# A nanobody against the helix-and-loop surface of a PAS domain

The surface that this nanobody covered on its target, a PAS domain S-box-containing protein, was built mainly from short helices and the loops between them. It was rich in charged side chains, among which lay a proline, an isoleucine, a cysteine and a tryptophan.

Target sequence: MLENLSLSTIAAMLDTLPVDLTYMDEKDRIVWFSGHRIFNRPPEIIGRDVRECHKESSWPAIDTMIADFKSGASDLVEHFTDKSDGRKIRIRYMAVRDASGGYLGMVEMADDITSVRPSEPV

Starting nanobody: EVQLVESGGGLVQPGGSLRLSCAASGFTRWIGFMSWVRQAPGKGLEWVATISGDSDYIDYVDSVKGRFTISRDNAKKSLYLQMNSLRAEDTAVYYCAKMAYEGDGWEIDYRGQGTLVTVSS

Folding the sequences together gives this model.
Amino acid sequence: MLENLSLSTIAAMLDTLPVDLTYMDEKDRIVWFSGHRIFNRPPEIIGRDVRECHKESSWPAIDTMIADFKSGASDLVEHFTDKSDGRKIRIRYMAVRDASGGYLGMVEMADDITSVRPSEPV
Amino acid sequence: EVQLVESGGGLVQPGGSLRLSCAASGFTRWIGFMSWVRQAPGKGLEWVATISGDSDYIDYVDSVKGRFTISRDNAKKSLYLQMNSLRAEDTAVYYCAKMAYEGDGWEIDYRGQGTLVTVSS
């Protein structure tokens, strides 16, 4: 299964997705972000606590989210924002867990939902 | 309740030195990127220097490289700017700033009221 995928192929697959991904480890450090960007990130944030680049007003919500992910109280936080260029962006934070349920960190996924159509009944 | 208070400004001759300090209060944590920015008379804000929470990332505007040193003391929730070999063009109000990265750029989350540095004969 995974033995048939090189690391470079996995990276290319992730970069092909029309989503902006950022991974934070179990110590809340930004480790990696994918190549498809909705929010550009400066490379100097790699290895740093996720809060370092966020406004202070956001820190209580980040703290609550991370605590809930680490305790298992939640696996998902979602919110929406608009970019100044008119795009509507959905942002989801999701807990990453091993097969035993152990916390490995979280992934932030942003995607452009400006043109997404609702599902129609069949 | 969050405050940043700058001090250490004053009048100094060209070639002289000053050390600016910034004391923070009301912050839950002292971990974010901090900067010094300045505003010369009749001009806009100019970025001067940035330091990361752990001091591992430091950068300066080219005009001050080799003359200015940014540092921080996280136990004291303080930020510093050592300014050496001062020039007339360094005359400005200097602000301590807590930074955030918004969209595609750095922006100021909080700043103090500033401290005036005048470099004149």

The nanobody used all three binding loops: CDR1 reached the target's Trp59 and Asp63, CDR2 met its Glu44, Arg48 and Glu52, and CDR3 lay along its Asn40 to Pro42 and Cys53 to Glu56. Nothing was measured in a laboratory; every structure and outcome was computed. Each candidate was compared with the parent sequence, the best design up to that point.

## 1. S52N and D54N

Both mutations replaced partners of the target's Arg48: binder Ser52 hydrogen-bonded to it, and Asp54 formed a salt bridge with it. Computed binding went down sharply, and the parent sequence was kept. The two asparagines only grazed the arginine, and binder Phe33 lost its packing there too. Neutral amides probably could not hold Arg48 as the hydroxyl and carboxylate had.

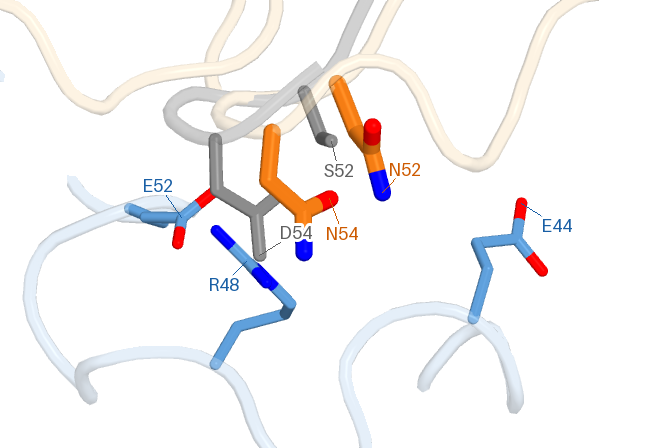
S52N and D54N near target Glu44, Arg48 and Glu52, with old side chains gray, new ones orange and target residues blue. Dashes in these pictures mark polar contacts in a single prediction; only those that persist from model to model count as bonds in the text.

## 2. D54I and Y57F

Binder Asp54, paired with target Arg48, became isoleucine, while Tyr57, resting on target Glu44, lost its hydroxyl. The pair was predicted to be damaging and was dropped. Phe57 still lay against Glu44, but Ile54 found no lasting partner. The missing salt bridge was the likelier cause, despite a new hydrogen bond from binder Lys98 to the backbone of target His54.

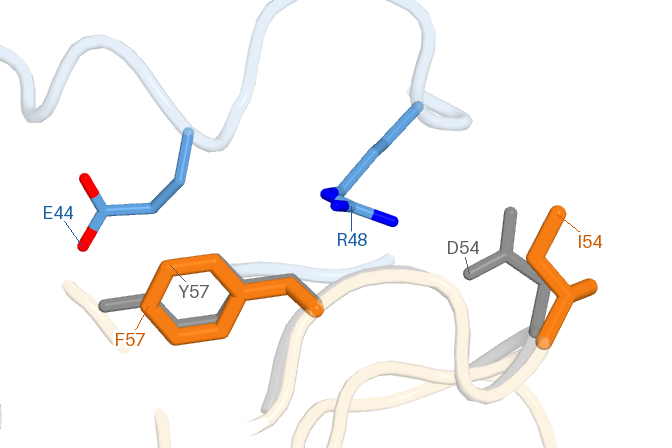
D54I and Y57F beside target Glu44 and Arg48.

## 3. Y57R and D104Y

In the parent sequence, Tyr57 touched target Glu44, and Asp104 hydrogen-bonded to the backbone of target Asn40. With arginine and tyrosine in their places, predicted affinity decreased greatly, and the candidate was discarded. It could not be placed reliably on the target, so contacts offered no explanation.

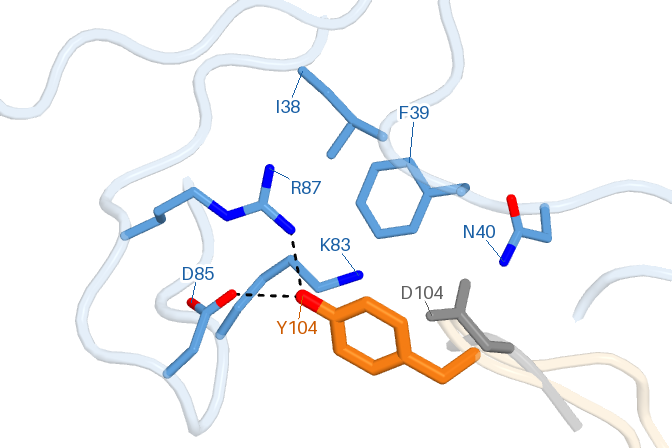
D104Y among target Phe39, Asn40, Lys83 and Arg87.

## 4. S52Y and Y57W

This candidate enlarged two binder residues: Ser52, which bonded to target Arg48, and Tyr57, which leaned on target Glu44. Computed binding fell steeply, and neither mutation was kept. No dependable arrangement of the complex emerged. Crowding was a plausible cause, since a tyrosine ring needs far more room than a serine.

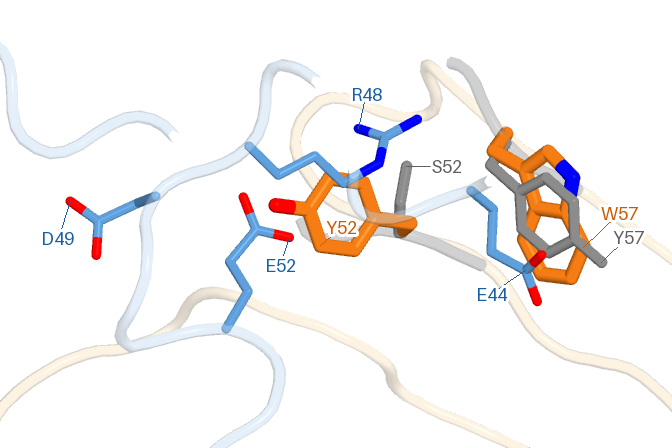
S52Y and Y57W laid onto the parent's pose, near target Glu44, Arg48 and Glu52.

## 5. I31N and D109S

Binder Ile31 lay against target Asp49 and Trp59, while binder Asp109 touched target Lys55 and hydrogen-bonded to the backbone of Glu56. Changing them to asparagine and serine was predicted to be highly damaging, so the parent sequence stood. The binding geometry became uncertain. Asparagine may have weakened a nonpolar contact, and serine may have been too short to reach the backbone.

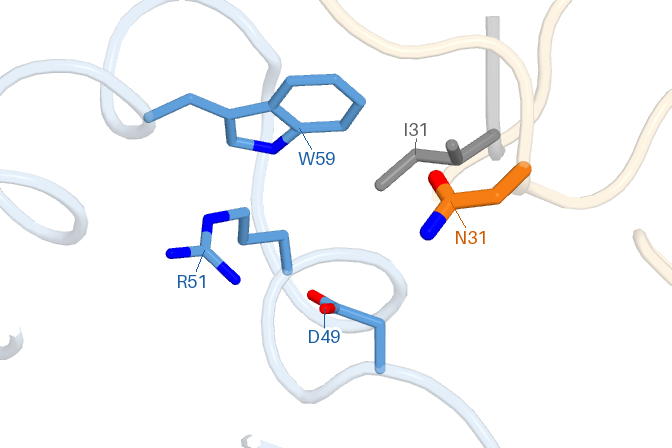
I31N beside target Asp49, Arg51 and Trp59.

## 6. Y57E and D109Q

Glutamate replaced binder Tyr57, next to target Glu44, and glutamine replaced binder Asp109, the partner of target Lys55 and Glu56. A large decrease in predicted affinity followed, and the candidate was set aside. No trustworthy complex was obtained, but electrostatics suggested two penalties: one acid had been put beside another, and a negative charge had been removed from beside a lysine.

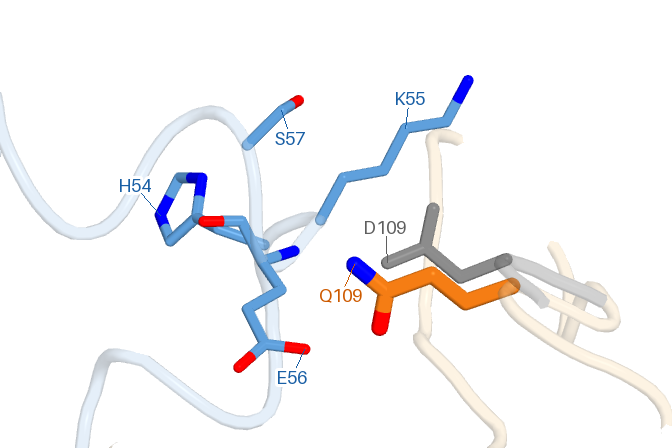
D109Q with target His54, Lys55, Glu56 and Ser57.

## 7. D56Q and D109W

Two binder aspartates were exchanged: Asp56, which only brushed target Arg48, and Asp109, which bonded to the backbone of target Glu56. Computed binding went far down, leaving the parent sequence in place. The new contacts could not be established. Since Asp56 had made so little contact, suspicion fell on the bulky tryptophan, whose side chain cannot accept a hydrogen bond as a carboxylate does.

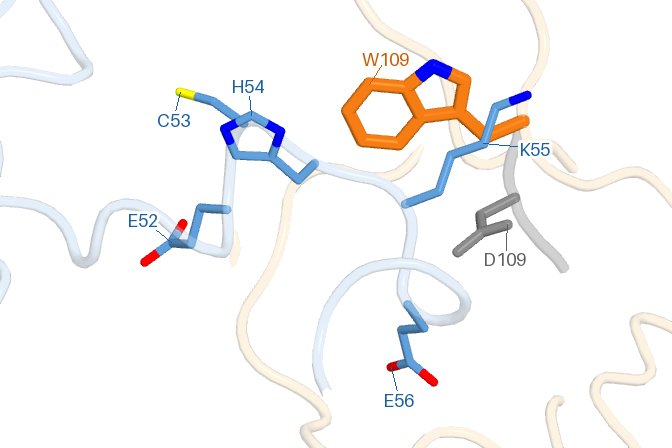
D109W near target His54, Lys55 and Glu56.

## 8. D56E and Y57R

Binder Asp56, at the fringe of target Arg48, was lengthened, and Tyr57, on target Glu44, became arginine. Predicted affinity decreased, and both mutations were abandoned. Glu56 of the binder made no stable contact, and Arg57 touched Glu44 without forming a salt bridge. Binder Tyr101 and Trp106 also lost their contacts with target Cys53, which hinted that the disturbance had spread to CDR3.

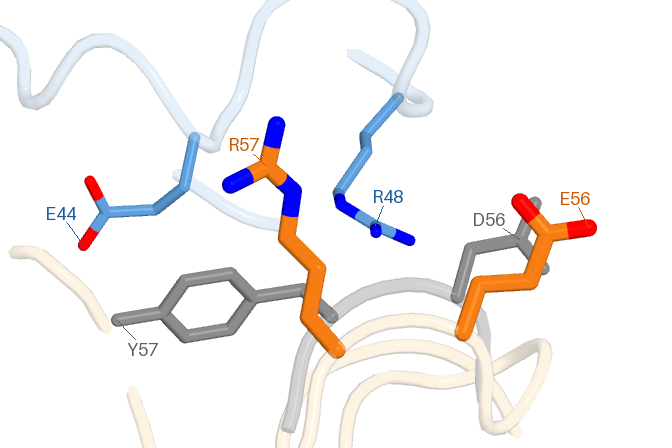
D56E and Y57R beside target Glu44 and Arg48.

## 9. F33N, S52R and D54S

All three original binder residues met target Arg48: Ser52 by a hydrogen bond, Asp54 by a salt bridge, and Phe33 through a ring that also covered target Glu44 and Glu52. Their replacement was predicted to be severely damaging and was not adopted. The nanobody had no well-defined position. Removing an acid and adding an arginine probably made this patch repel Arg48, on top of the lost aromatic packing.

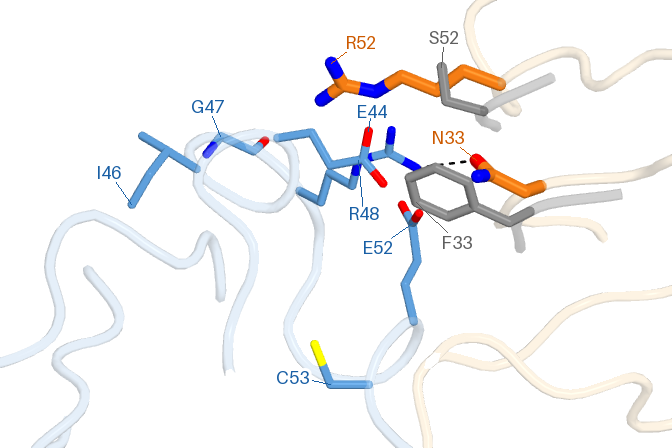
F33N and S52R near target Glu44, Arg48 and Glu52.

## 10. G32N, F33L and G53A

Binder Gly32 scarcely reached target Glu52, binder Gly53 made a backbone hydrogen bond to it, and Phe33 spanned target Glu44, Arg48 and Glu52. With all three mutated, computed binding dropped a long way, and the parent sequence remained. Ala53 kept the backbone bond and Asn32 reached target Trp59, but Leu33 touched only Glu52, and binder Tyr110 left target Glu56. The reduced coverage at position 33 may have outweighed new contacts made by binder Lys98 and Trp106.

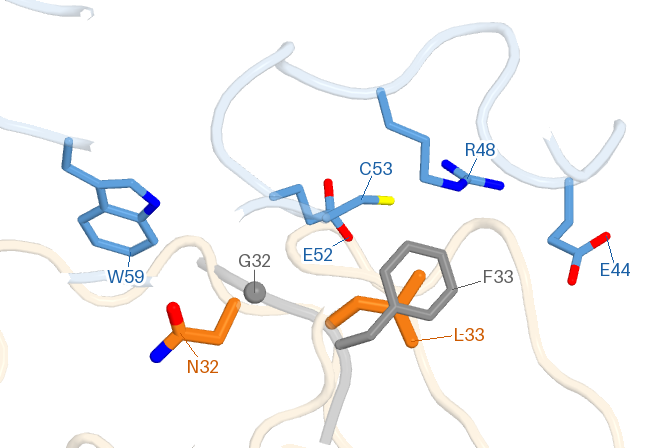
G32N and F33L with target Glu44, Arg48, Glu52 and Trp59.

## 11. G53S and Y101L

Binder Gly53 bonded through its backbone to target Glu52. Binder Tyr101 lay across target Asn40, Arg41 and Pro42 and shared a backbone hydrogen bond with Cys53. Predicted affinity increased with serine and leucine at these positions, and this candidate became the parent sequence.

Ser53 hydrogen-bonded to Glu52, while Leu101 kept the backbone bond and settled against target Pro42, Ile45 and Cys53. Binder Trp106 gained contacts with target Ile45 and Glu44, although binder Glu107 lost its salt bridge to target Lys55. Leucine appeared to suit the small nonpolar patch, but its share could not be separated from the serine's.

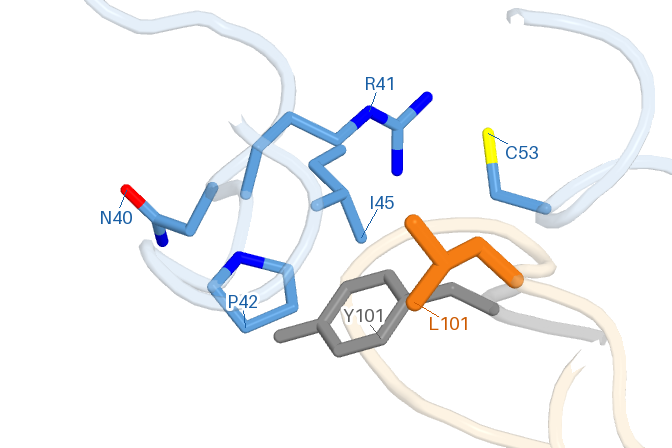
Y101L among target Asn40, Arg41, Pro42, Ile45 and Cys53.

## 12. G32I, I58T and E102G

In the new parent sequence, Gly32 hardly touched target Glu52, Ile58 had no persistent contact, and Glu102 formed a salt bridge with target Lys55. The three mutations together were predicted to be advantageous and were carried forward. Ile32 took over from binder Ile31 against target Trp59, the Gly102 backbone hydrogen-bonded to target Arg41, and Thr58 stayed out of contact. Nonpolar packing on the tryptophan and a more pliable CDR3 may have more than repaid the lost salt bridge.

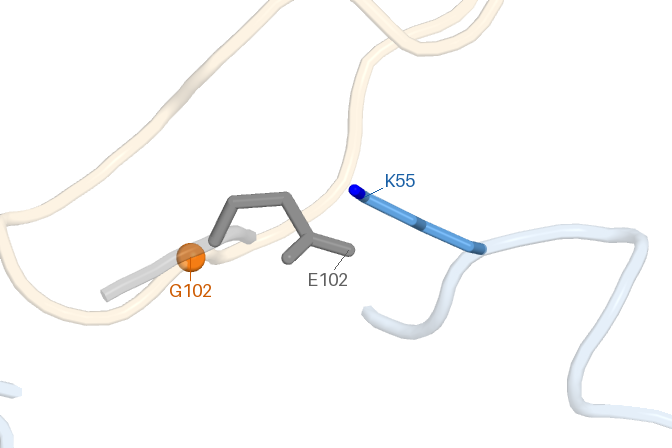
E102G beside target Lys55.

## 13. I32G and L101F

Binder Ile32, on target Trp59, returned to glycine, and Leu101, against target Arg41, Pro42, Ile45 and Cys53, became phenylalanine. Computed binding went down markedly, and the candidate was rejected. Gly32 did not reach Trp59, although binder Ile31 returned to it. Phe101 lacked both the Ile45 contact and the backbone bond to Cys53, and CDR2 lost hydrogen bonds to target Arg48 and Glu52. The nanobody seemed to have shifted across the site.

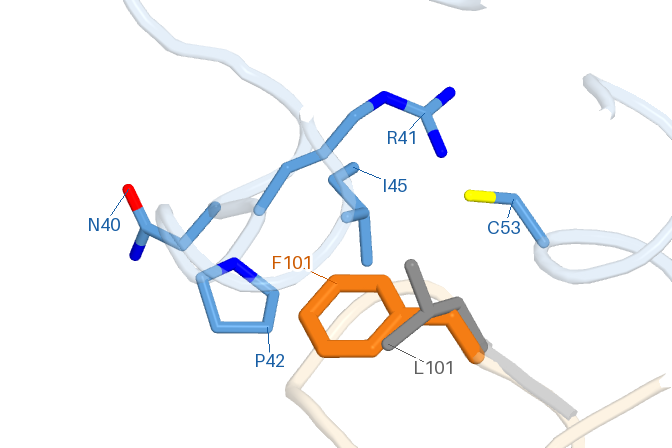
L101F with target Asn40, Arg41, Pro42, Ile45 and Cys53.

## 14. R29W and D104H

Binder Arg29 lay against target Arg51 and Trp59 and formed a salt bridge with Asp63, while binder Asp104 by now paired with target Lys83. Substituting tryptophan and histidine decreased predicted affinity greatly, so the parent sequence was retained. No reliable binding mode was found. Giving up two salt bridges probably cost more than was gained by easing the repulsion between Arg29 and Arg51.

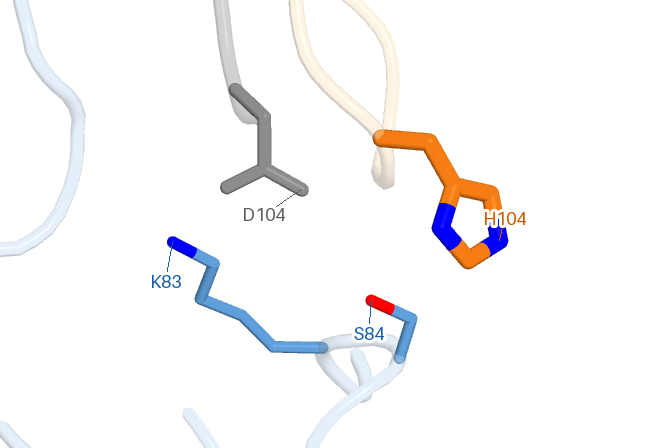
D104H laid onto the parent's pose, beside target Lys83 and Ser84.

## 15. I32G, F33Y and L101Y

Glycine replaced binder Ile32, on target Trp59. Tyrosines replaced Phe33, which covered target Glu44, Ile45, Arg48 and Glu52, and Leu101, which occupied the nonpolar patch. The combination was predicted to be very damaging and went no further. Tyr33 hydrogen-bonded to target Arg48 and the Glu44 backbone, and Tyr101 to the backbone of target Asn40. However, neither touched Ile45, and the backbone bond to target Cys53 was gone. Added polar contacts apparently did not make up for these losses and that of Ile32.

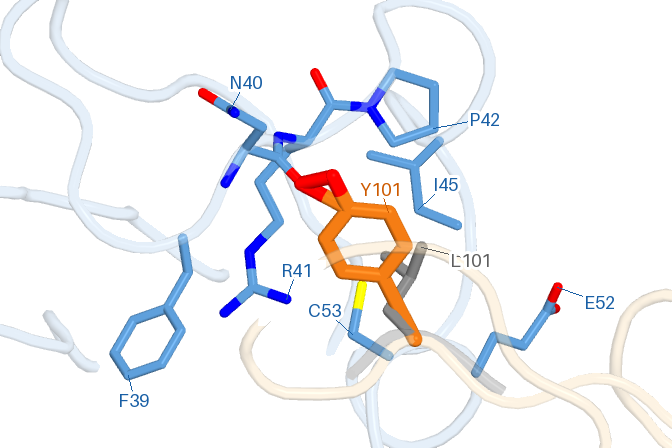
L101Y among target Asn40, Pro42, Ile45 and Cys53.

## 16. I31R and G105E

Binder Ile31 now touched only target Asp49, and binder Gly105 had no regular partner. With arginine and glutamate there, computed binding went up, and both mutations were kept. Arg31 formed a salt bridge with target Glu52, although binder Ser53 lost its backbone bond to that residue. Glu105 made no steady contact, but binder Gly103 and Asp104 gained hydrogen bonds to target Arg41 and Asn40, respectively. The new charge pair was the simplest explanation, though Glu105 might have helped to shape CDR3.

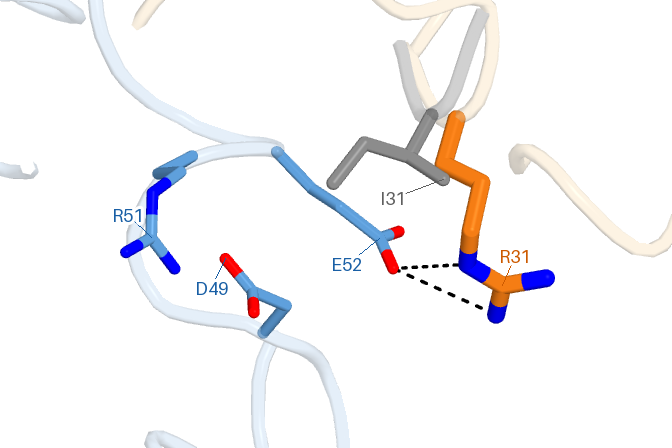
I31R near target Asp49, Arg51 and Glu52.

## What the target favored

Candidate 16 was the best design overall, with predicted binding far above that of the starting nanobody. It carried I31R, G32I, G53S, I58T, Y101L, E102G and G105E.

Final sequence: EVQLVESGGGLVQPGGSLRLSCAASGFTRWRIFMSWVRQAPGKGLEWVATISSDSDYTDYVDSVKGRFTISRDNAKKSLYLQMNSLRAEDTAVYYCAKMALGGDEWEIDYRGQGTLVTVSS

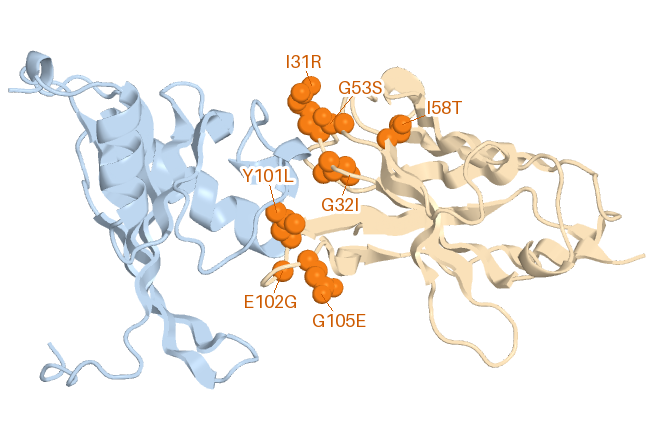
The final complex, with the target pale blue, the binder pale orange and side chains that differ from the start as orange spheres.

The predictions favored closely fitted nonpolar contacts: binder Leu101 and Trp106 on target Pro42, Ile45 and Cys53, binder Ile32 on target Trp59, and binder Phe33 across target Glu44, Ile45, Arg48 and Glu52. Glycines at binder positions 102 and 103 offered their backbones to target Arg41.

Around these contacts, the predictions favored complementary charges and small polar groups. Target Arg48 was met by binder Ser52 and Asp54, target Glu52 by binder Arg31 and Ser53, and target Asp63 by binder Arg29. Aspartate suited binder position 104, beside target Asn40 and Lys83, and position 109, beside target Lys55 and Glu56.

Predicted affinity fell in every candidate that replaced binder Phe33, Ser52, Asp54, Tyr57, Asp104 or Asp109, and in both that combined removal of Ile32 with a ring at position 101. Because mutations always came in groups, each position's role remained an inference. On balance, the predictions argued against neutralizing the binder's interface aspartates, crowding the approach to target Arg48, or trading nonpolar fit for extra hydrogen bonds.